# Side-chain replacements in a minibinder against a *Varibaculum cambriense* helix-turn-helix domain-containing protein

Target sequence (possibly one domain of the protein): MTPAQFRVYRQALGLSNRVCADELHVNLRSVQLWQKPDATIPPFAAAWLSKKWDIMLKRIETALDVSDLDTVGTPVKLTLSRTTSQLDASGLKDLSPVEAAAMAGILAASCQLAGRDVAIEYAQE

Starting minibinder, 84 residues: SSDRRRFMRMLVDLARKKLKENGIVPTLFAKAVVISYVKDYIEENKEDPVIKKFLENPEDEEAFEEIRELMEKVMDEVIKLIKQ

Folding the sequences together gives this model.
């Protein structure tokens, strides 16, 4: 994994440098330095981010499969949680609100490429 | 294939039911998360007699009912994991 790939993948997943540092148990400065052009990404950090990326790919693929079984001729409805409490109620405790929004964006793009219209709405309280 | 689509529809229906029973709104992504875990379970347990029988004979009604019962138990465990 290159420094550029690390930056692109973490940003696409909605992961701030601080969240990466906290989950990897390293200093924020270390994560920032890994993304410089001449840096080397440590294998443990590369493995961690690659696993998150693969989990995302599997979830998006599965969501597309599920959407094909929902009512044809209606937009794919995506519900965006705004708060940690709403994420807990939706069973998405492993994602922050920013990460959930990133997933919704990837899913929306994927649905549209598959020929489905998409409607995105905030979760109701 | 029609057998694969039938199996996937069964998983979607089970996931919706199990999420609702546990007070979780069965959004597209919540169902996808549950089913993604189930797919991992199947891949990791291909030698399980129920899974093996279904994968070899997906049209067999007995094999389908047996794997449906197994998937229901697996989803119960997956939802416990998600709620932690």
């Amino acid at each position: 994994m290159t420094p550029a790939q690390f930056r692109v993948y973490r940003q696409a997943l909605g992961l701030s440098n601080r969240v990466c540092a906290d989950e990897l148990h390293v200093n924020l400065r270390s994560v920032q330095l890994w993304q410089k052009p001449d840096a080397t990404i440590p294998p443990f950090a590369a493995a961690w981010l690659s696993k998150k990326w693969d989990i995302m790919l599997k979830r998006i693929e599965t969501a597309l499969d599920v959407s094909d079984l929902d009512t044809v001729g209606t937009p794919v409805k995506l519900t965006l949680s705004r708060t940690t409490s709403q994420l807990d109620a939706s069973g998405l405790k492993d994602l922050s609100p920013v990460e959930a929004a990133a997933m919704a964006g990837i899913l929306a793009a994927s649905c549209q490429l598959a020929g489905r219209d998409v409607a995105i709405e905030y979760a109701q309280e | 294939s029609s057998d694969r689509r039938r199996f996937m529809r069964m998983l979607v229906d089970l996931a919706r039911k199990k999420l609702k029973e546990n007070g979780i709104v069965p959004t597209l992504f919540a169902k996808a998360v549950v089913i993604s875990y189930v797919k991992d379970y199947i891949e990791e347990n291909k030698e399980d007699p129920v899974i093996k029988k279904f994968l070899e004979n997906p049209e067999d009604e007995e094999a389908f009912e047996e794997i449906r019962e197994l998937m229901e138990k697996v989803m119960d465990e997956v939802i416990k994991l998600i709620k932690q």

The site comprised a helical stretch of the target from Lys58 to Leu69, the region from Ser90 to Lys93, and nearby Met103. In the starting design, binder helix 2 lay along the helical stretch, helix 1 met target Val66 and Leu69, and the loop between them reached target Ser90. The end of helix 4 rested beside target Gly91 and Lys93.

All structures and binding effects described here were predicted by computation, not measured. Each mutant was compared with the parent sequence, meaning the best design at that point.

## 1. I24L

Binder Ile24, in the loop before helix 2, rested against target Ser90. Its replacement with leucine was predicted to strengthen binding and was carried forward. Leu24 met target Gly91 instead, while binder Val25, Thr27 and Ala30 gained contacts with target Ala89, Thr79 and Ser90, respectively. Binder Leu28 lost target Ala63. Moving the side-chain branch away from the backbone may have let the loop settle more closely.

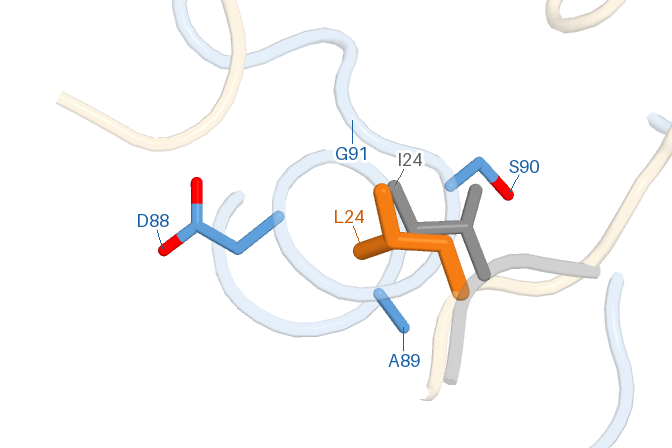
I24L near target Asp88, Ala89, Ser90 and Gly91, with the old side chain gray, the new one orange and target residues blue. Dashes in these pictures mark polar contacts in a single prediction; the text goes by what most predictions agree on, which may be fewer bonds.

## 2. F29E/S36T

In binder helix 2, Phe29 contacted target Arg59, Leu92 and Met103, while Ser36 only grazed target Lys58, Arg59 and Thr62. The double mutant ranked higher and became the parent sequence. Glu29 retained Met103 and hydrogen-bonded to the backbone of target Thr79, in a strand. Thr36, larger by a methyl group, lay against Lys58 and Arg59 and hydrogen-bonded to Thr62. Either replacement could have supplied the gain.

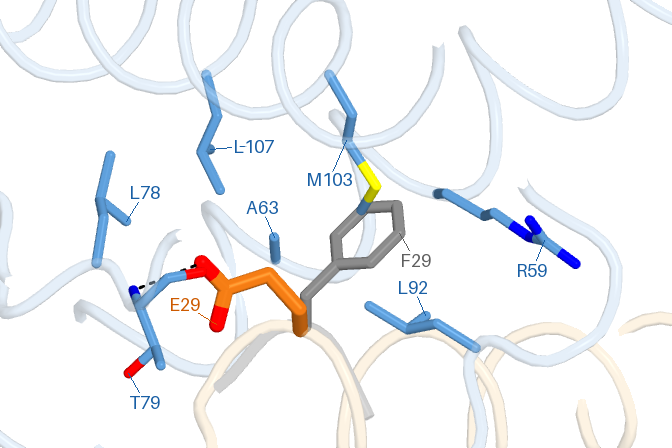
F29E among target Arg59, Thr79, Leu92 and Met103.

## 3. R4H

Arg4, in binder helix 1, had no persistent target contact. Histidine left the prediction essentially unchanged and was not kept. His4 also found no partner, and binder Met8 lost its contact with target Leu69 at no evident cost.

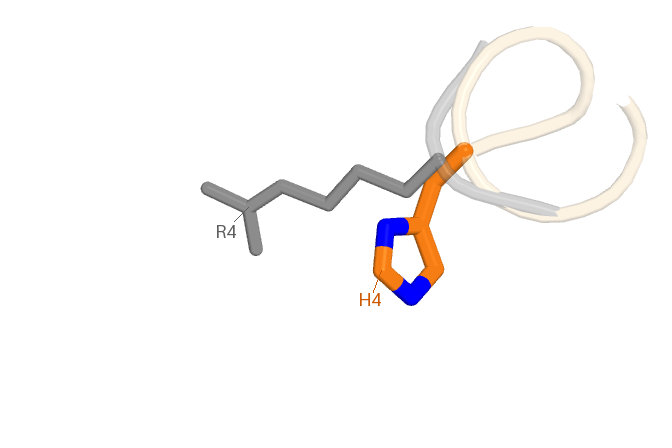
R4H, with no target residue close enough to draw.

## 4. Q84A

The binder's terminal Gln84 hydrogen-bonded through its backbone to target Lys93. The alanine mutant ranked level with the parent sequence, which was retained. Ala84 made the same bond, suggesting that the glutamine side chain contributed little.

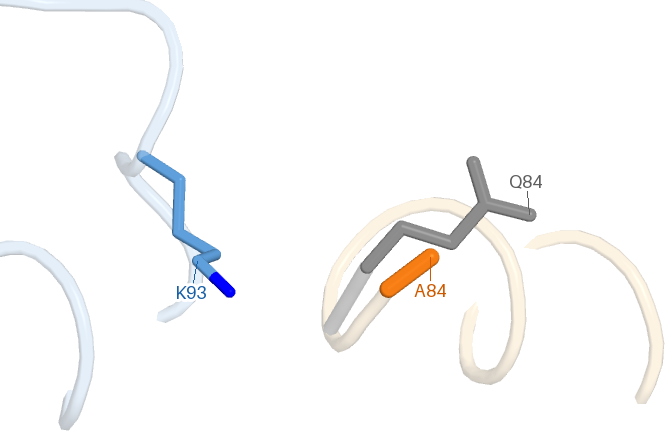
Q84A beside target Lys93.

## 5. K31M/Y37L

Binder Lys31 lay against target Val66 and formed a salt bridge with target Asp70; Tyr37, also in helix 2, had no lasting target contact. This pair came out ahead in the prediction and was adopted. Met31 only brushed Val66, and Leu37 stayed off the interface. Elsewhere, binder Arg5 gained a salt bridge to target Asp68 and a hydrogen bond to its backbone, and binder Val12 reached target Leu69. Binder Arg16 and Leu28 lost target Asp70 and Ser67, respectively. Helix 1 may have settled more favorably, but neither replacement could be credited alone.

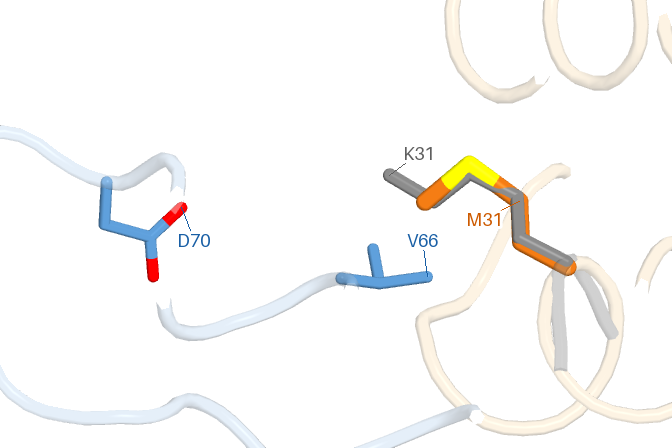
K31M near target Val66 and Asp70.

## 6. M8D

Met8 in binder helix 1 leaned on target Leu69. Aspartate was predicted to diminish binding and was rejected. Asp8 scarcely reached Leu69, binder Arg9 lost its packing there, and binder Lys39 lost its hydrogen bond to target Thr62. A short, charged side chain was probably a poor partner for a leucine flanked by acidic residues.

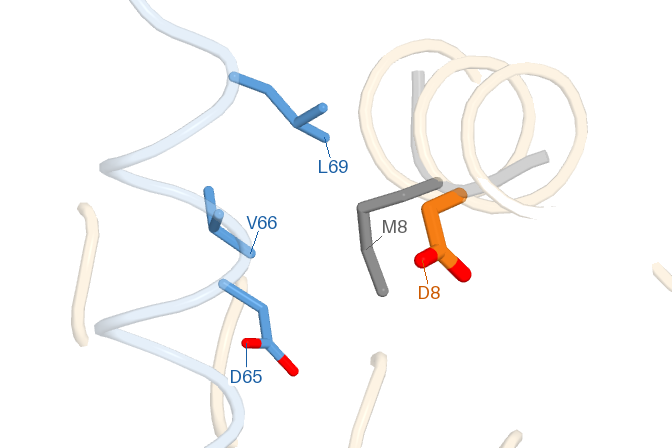
M8D near target Asp65, Val66 and Leu69.

## 7. L19M/Q84A

Leu19 in binder helix 1 had no stable target contact, and binder Gln84 made its backbone bond to target Lys93. Replacing both made no clear difference to the ranking, so neither change was kept. Met19 skimmed target Ser90, and Ala84 hardly met Lys93. Binder Val25, Glu29 and Ala30 gained contacts with target Ser90, Leu78 and Leu92, respectively, while binder Leu24 lost target Ala89. Added contacts thus did not guarantee a better prediction.

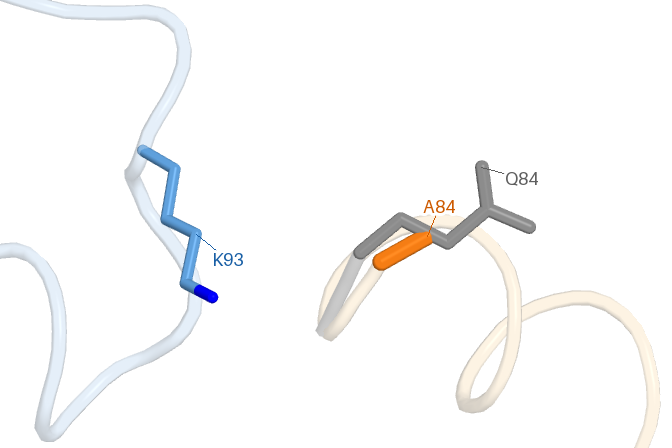
Q84A, one replacement of the pair, beside target Lys93.

## 8. D48H

Asp48 sat in a binder loop without a regular target partner. The mutant was predicted to bind about as well as the parent sequence and was set aside. His48 likewise stayed off the target, which probably explains the indifference to losing the charge.

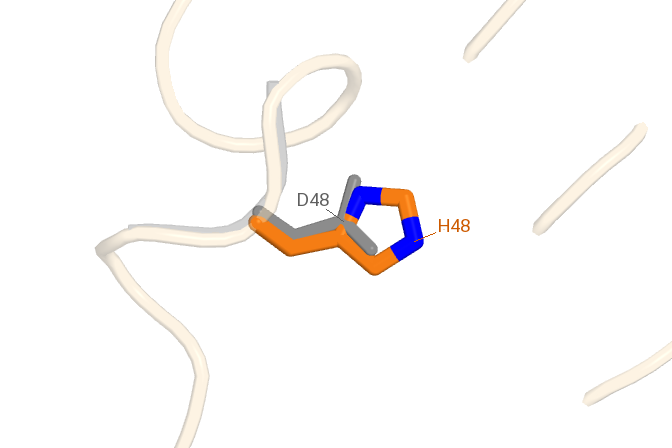
D48H, with no target residue within drawing distance.

## 9. A32Y

Ala32 in binder helix 2 fitted against target Thr62 and Ala63. With tyrosine there, the design ranked lower and was discarded. Tyr32 kept both partners and added target Val66 and Leu107, and binder Glu29 reached target Leu78, but binder Lys83 lost its backbone bond to target Lys93. The large ring may have crowded the closely apposed helices and shifted the binder.

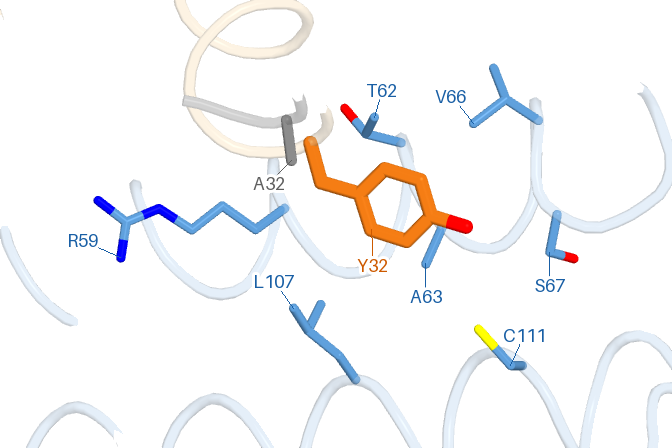
A32Y among target Thr62, Ala63, Val66 and Leu107.

## 10. A30G/K83M

Ala30 in binder helix 2 touched target Ser90, and the backbone of Lys83 in helix 4 bonded to target Lys93. Predicted binding held steady, and the parent sequence stood. Gly30 and Met83 made only marginal contacts, and binder Val25 no longer packed against target Ala89. New contacts from binder Glu29 to target Leu78 and Leu92 may have compensated.

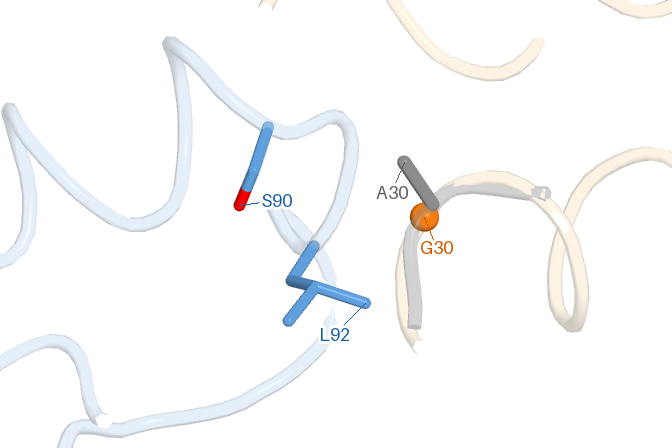
A30G near target Ser90 and Leu92.

## 11. L24E/D40E

Binder Leu24 rested on target Ala89, while Asp40 in helix 2 formed a salt bridge with target Lys58. Together, the replacements were predicted to weaken binding and were dropped. Glu24 still met Ala89, but Glu40 lost the salt bridge despite retaining the charge. Packing of binder Val25 against Ala89 and of binder Glu29 against target Thr79 also disappeared. The cause could have been charge in the loop, excess length at position 40, or both.

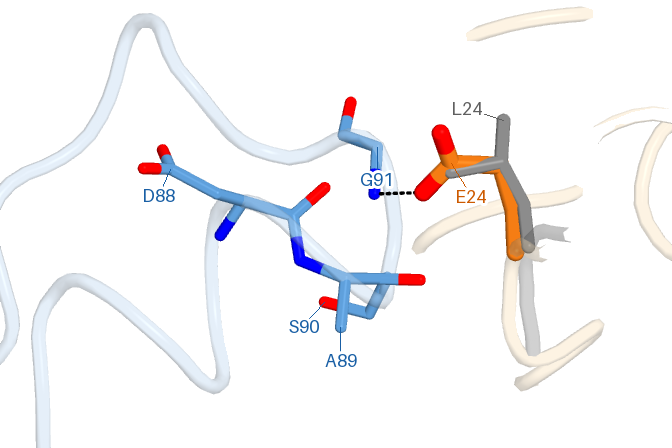
L24E near target Asp88, Ala89, Ser90 and Gly91.

## 12. A30H

The small binder residue Ala30 sat against target Ser90. The histidine mutant came out behind in the prediction and was not retained. His30 contacted target Ser90 and Leu92, but binder Val25 lost both its packing and its backbone-to-backbone hydrogen bond with target Ala89. Since glycine had been tolerated in mutant 10, the likely problem was bulk displacing the neighboring loop.

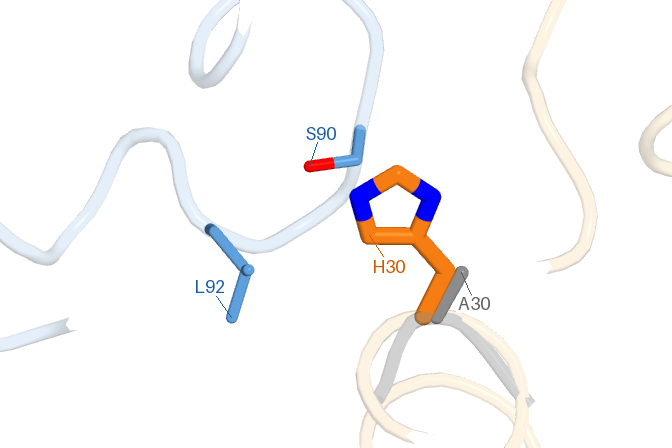
A30H near target Ser90 and Leu92.

## 13. K83M

Binder Lys83, whose backbone bonded to target Lys93, was now replaced alone. The ranking stayed about the same, as did the parent sequence. Met83 preserved the bond, consistent with an interaction needing no particular side chain. Binder Val25 lost its packing against target Ala89 without apparent penalty.

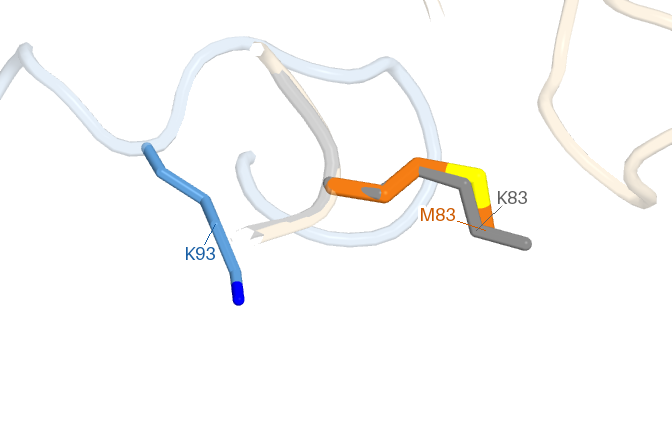
K83M beside target Lys93.

## 14. R4H/I67L

Neither Arg4 in binder helix 1 nor Ile67 in helix 4 consistently touched the target. The mutant came out even in the prediction and was not adopted. His4 grazed target Asp65, and Leu67 remained off the interface. Binder Met8 gained contact with Asp65, while binder Gln84 lost its bond to target Lys93. Both replaced positions appeared peripheral.

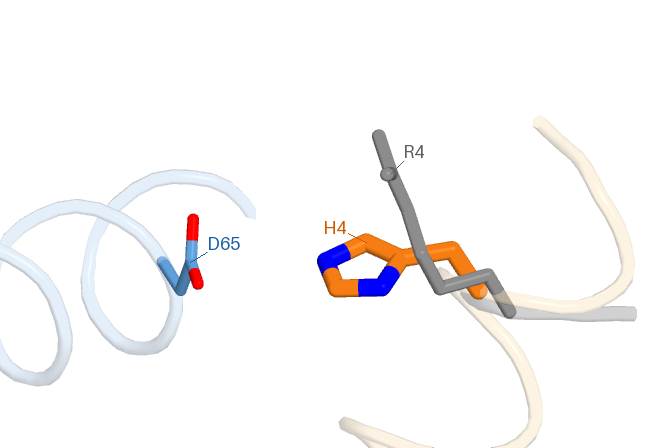
R4H near target Asp65.

## 15. L28V/E29A

Early in binder helix 2, Leu28 lay against target Ala63 and Val66, while Glu29 contacted target Thr79 and Met103 and hydrogen-bonded to the Thr79 backbone. This mutant was predicted to bind far worse and was rejected. Val28 kept Ala63 but exchanged Val66 for target Leu78, and Ala29 retained only Met103. Binder Arg5 and Gln84 lost hydrogen bonds to target Asp68 and Lys93, and binder Leu24 shifted from target Ala89 to Gly91. Shortening both neighbors probably loosened a central anchor, although their separate effects were unresolved.

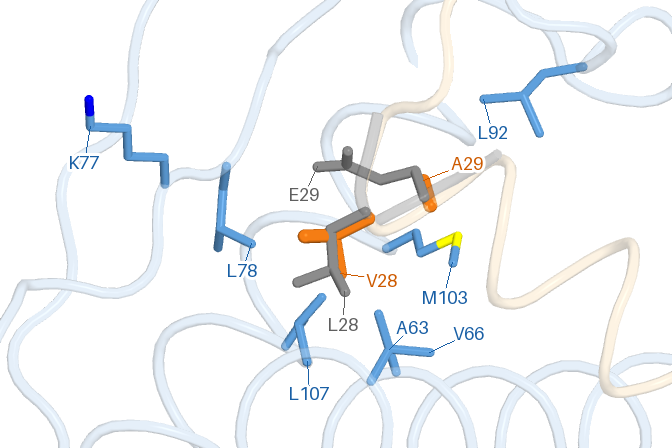
L28V/E29A among target Ala63, Val66, Leu78 and Met103.

## 16. M8I/T36S

Binder Met8 touched target Leu69, and binder Thr36 met target Lys58 and Arg59 while bonding to Thr62. The pair ranked alongside the parent sequence and was not kept. Ser36 made only faint contacts, and binder Gln84 lost its bond to target Lys93. Ile8, however, retained Leu69 and added target Asp65, which also formed a salt bridge with binder Arg4. Gains on helix 1 may have offset the losses, or Thr36 may have mattered little.

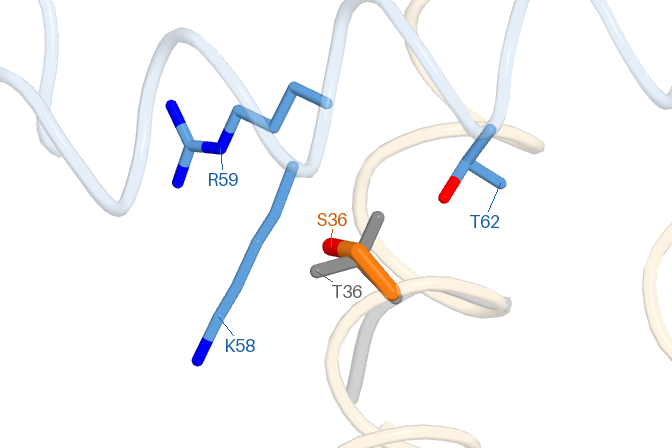
T36S near target Lys58, Arg59 and Thr62.

## 17. V25A/A32I

Binder Val25 lay against target Ala89, their backbones hydrogen-bonded, and binder Ala32 met target Thr62 and Ala63. No appreciable change in binding was predicted, so the parent sequence remained. Ala25 kept the bond, although loop packing shifted toward target Ser90 and Gly91. Ile32 added target Arg59 and Leu107, while binder Leu28 lost target Ala63 and Val66. In this pairing, position 32 apparently accommodated a side chain intermediate in size between alanine and tyrosine.

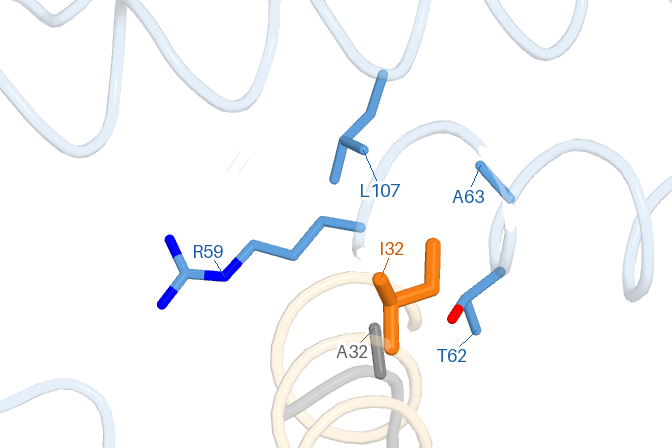
A32I among target Arg59, Thr62, Ala63 and Leu107.

## Final design and what the predictions favor

The best design was mutant 5, carrying I24L/F29E/K31M/S36T/Y37L. It ranked far higher than the starting design, and its interface was predicted with confidence.

Final sequence: SSDRRRFMRMLVDLARKKLKENGLVPTLEAMAVVITLVKDYIEENKEDPVIKKFLENPEDEEAFEEIRELMEKVMDEVIKLIKQ

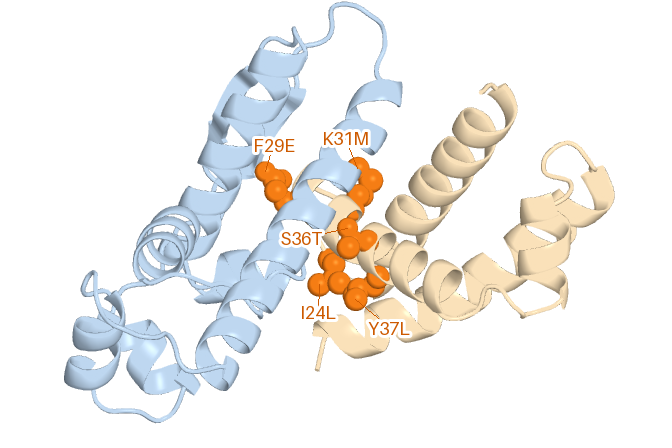
The final complex, with the target pale blue, the binder pale orange and side chains that differ from the start shown as orange spheres.

The predictions favor an interface centered on binder helix 2, with leucine at 28 against target Ala63 and Val66, and glutamate at 29 accepting a hydrogen bond from the target Thr79 backbone. Farther along, binder Thr36 and Lys39 bonded to target Thr62, and binder Lys39 and Asp40 paired with the opposite charges of target Asp65 and Lys58. Binder Met31 and Leu37 were favored together despite little direct contact.

On the flanks, the predictions favor hydrophobic side chains at binder positions 8 and 12 against target Leu69, with binder Arg5 beside target Asp68. They also favor leucine at 24, in a loop whose backbone at 25 bonds to target Ala89. Binder positions 4, 48, 83 and 84 tolerated the replacements tried.

Binder position 30 is predicted to suit a small residue, and position 32 a small or moderate aliphatic one. The predictions argue against rings at either position, aspartate at 8, glutamates at 24 and 40 together, and above all the joint shortening of Leu28 and Glu29.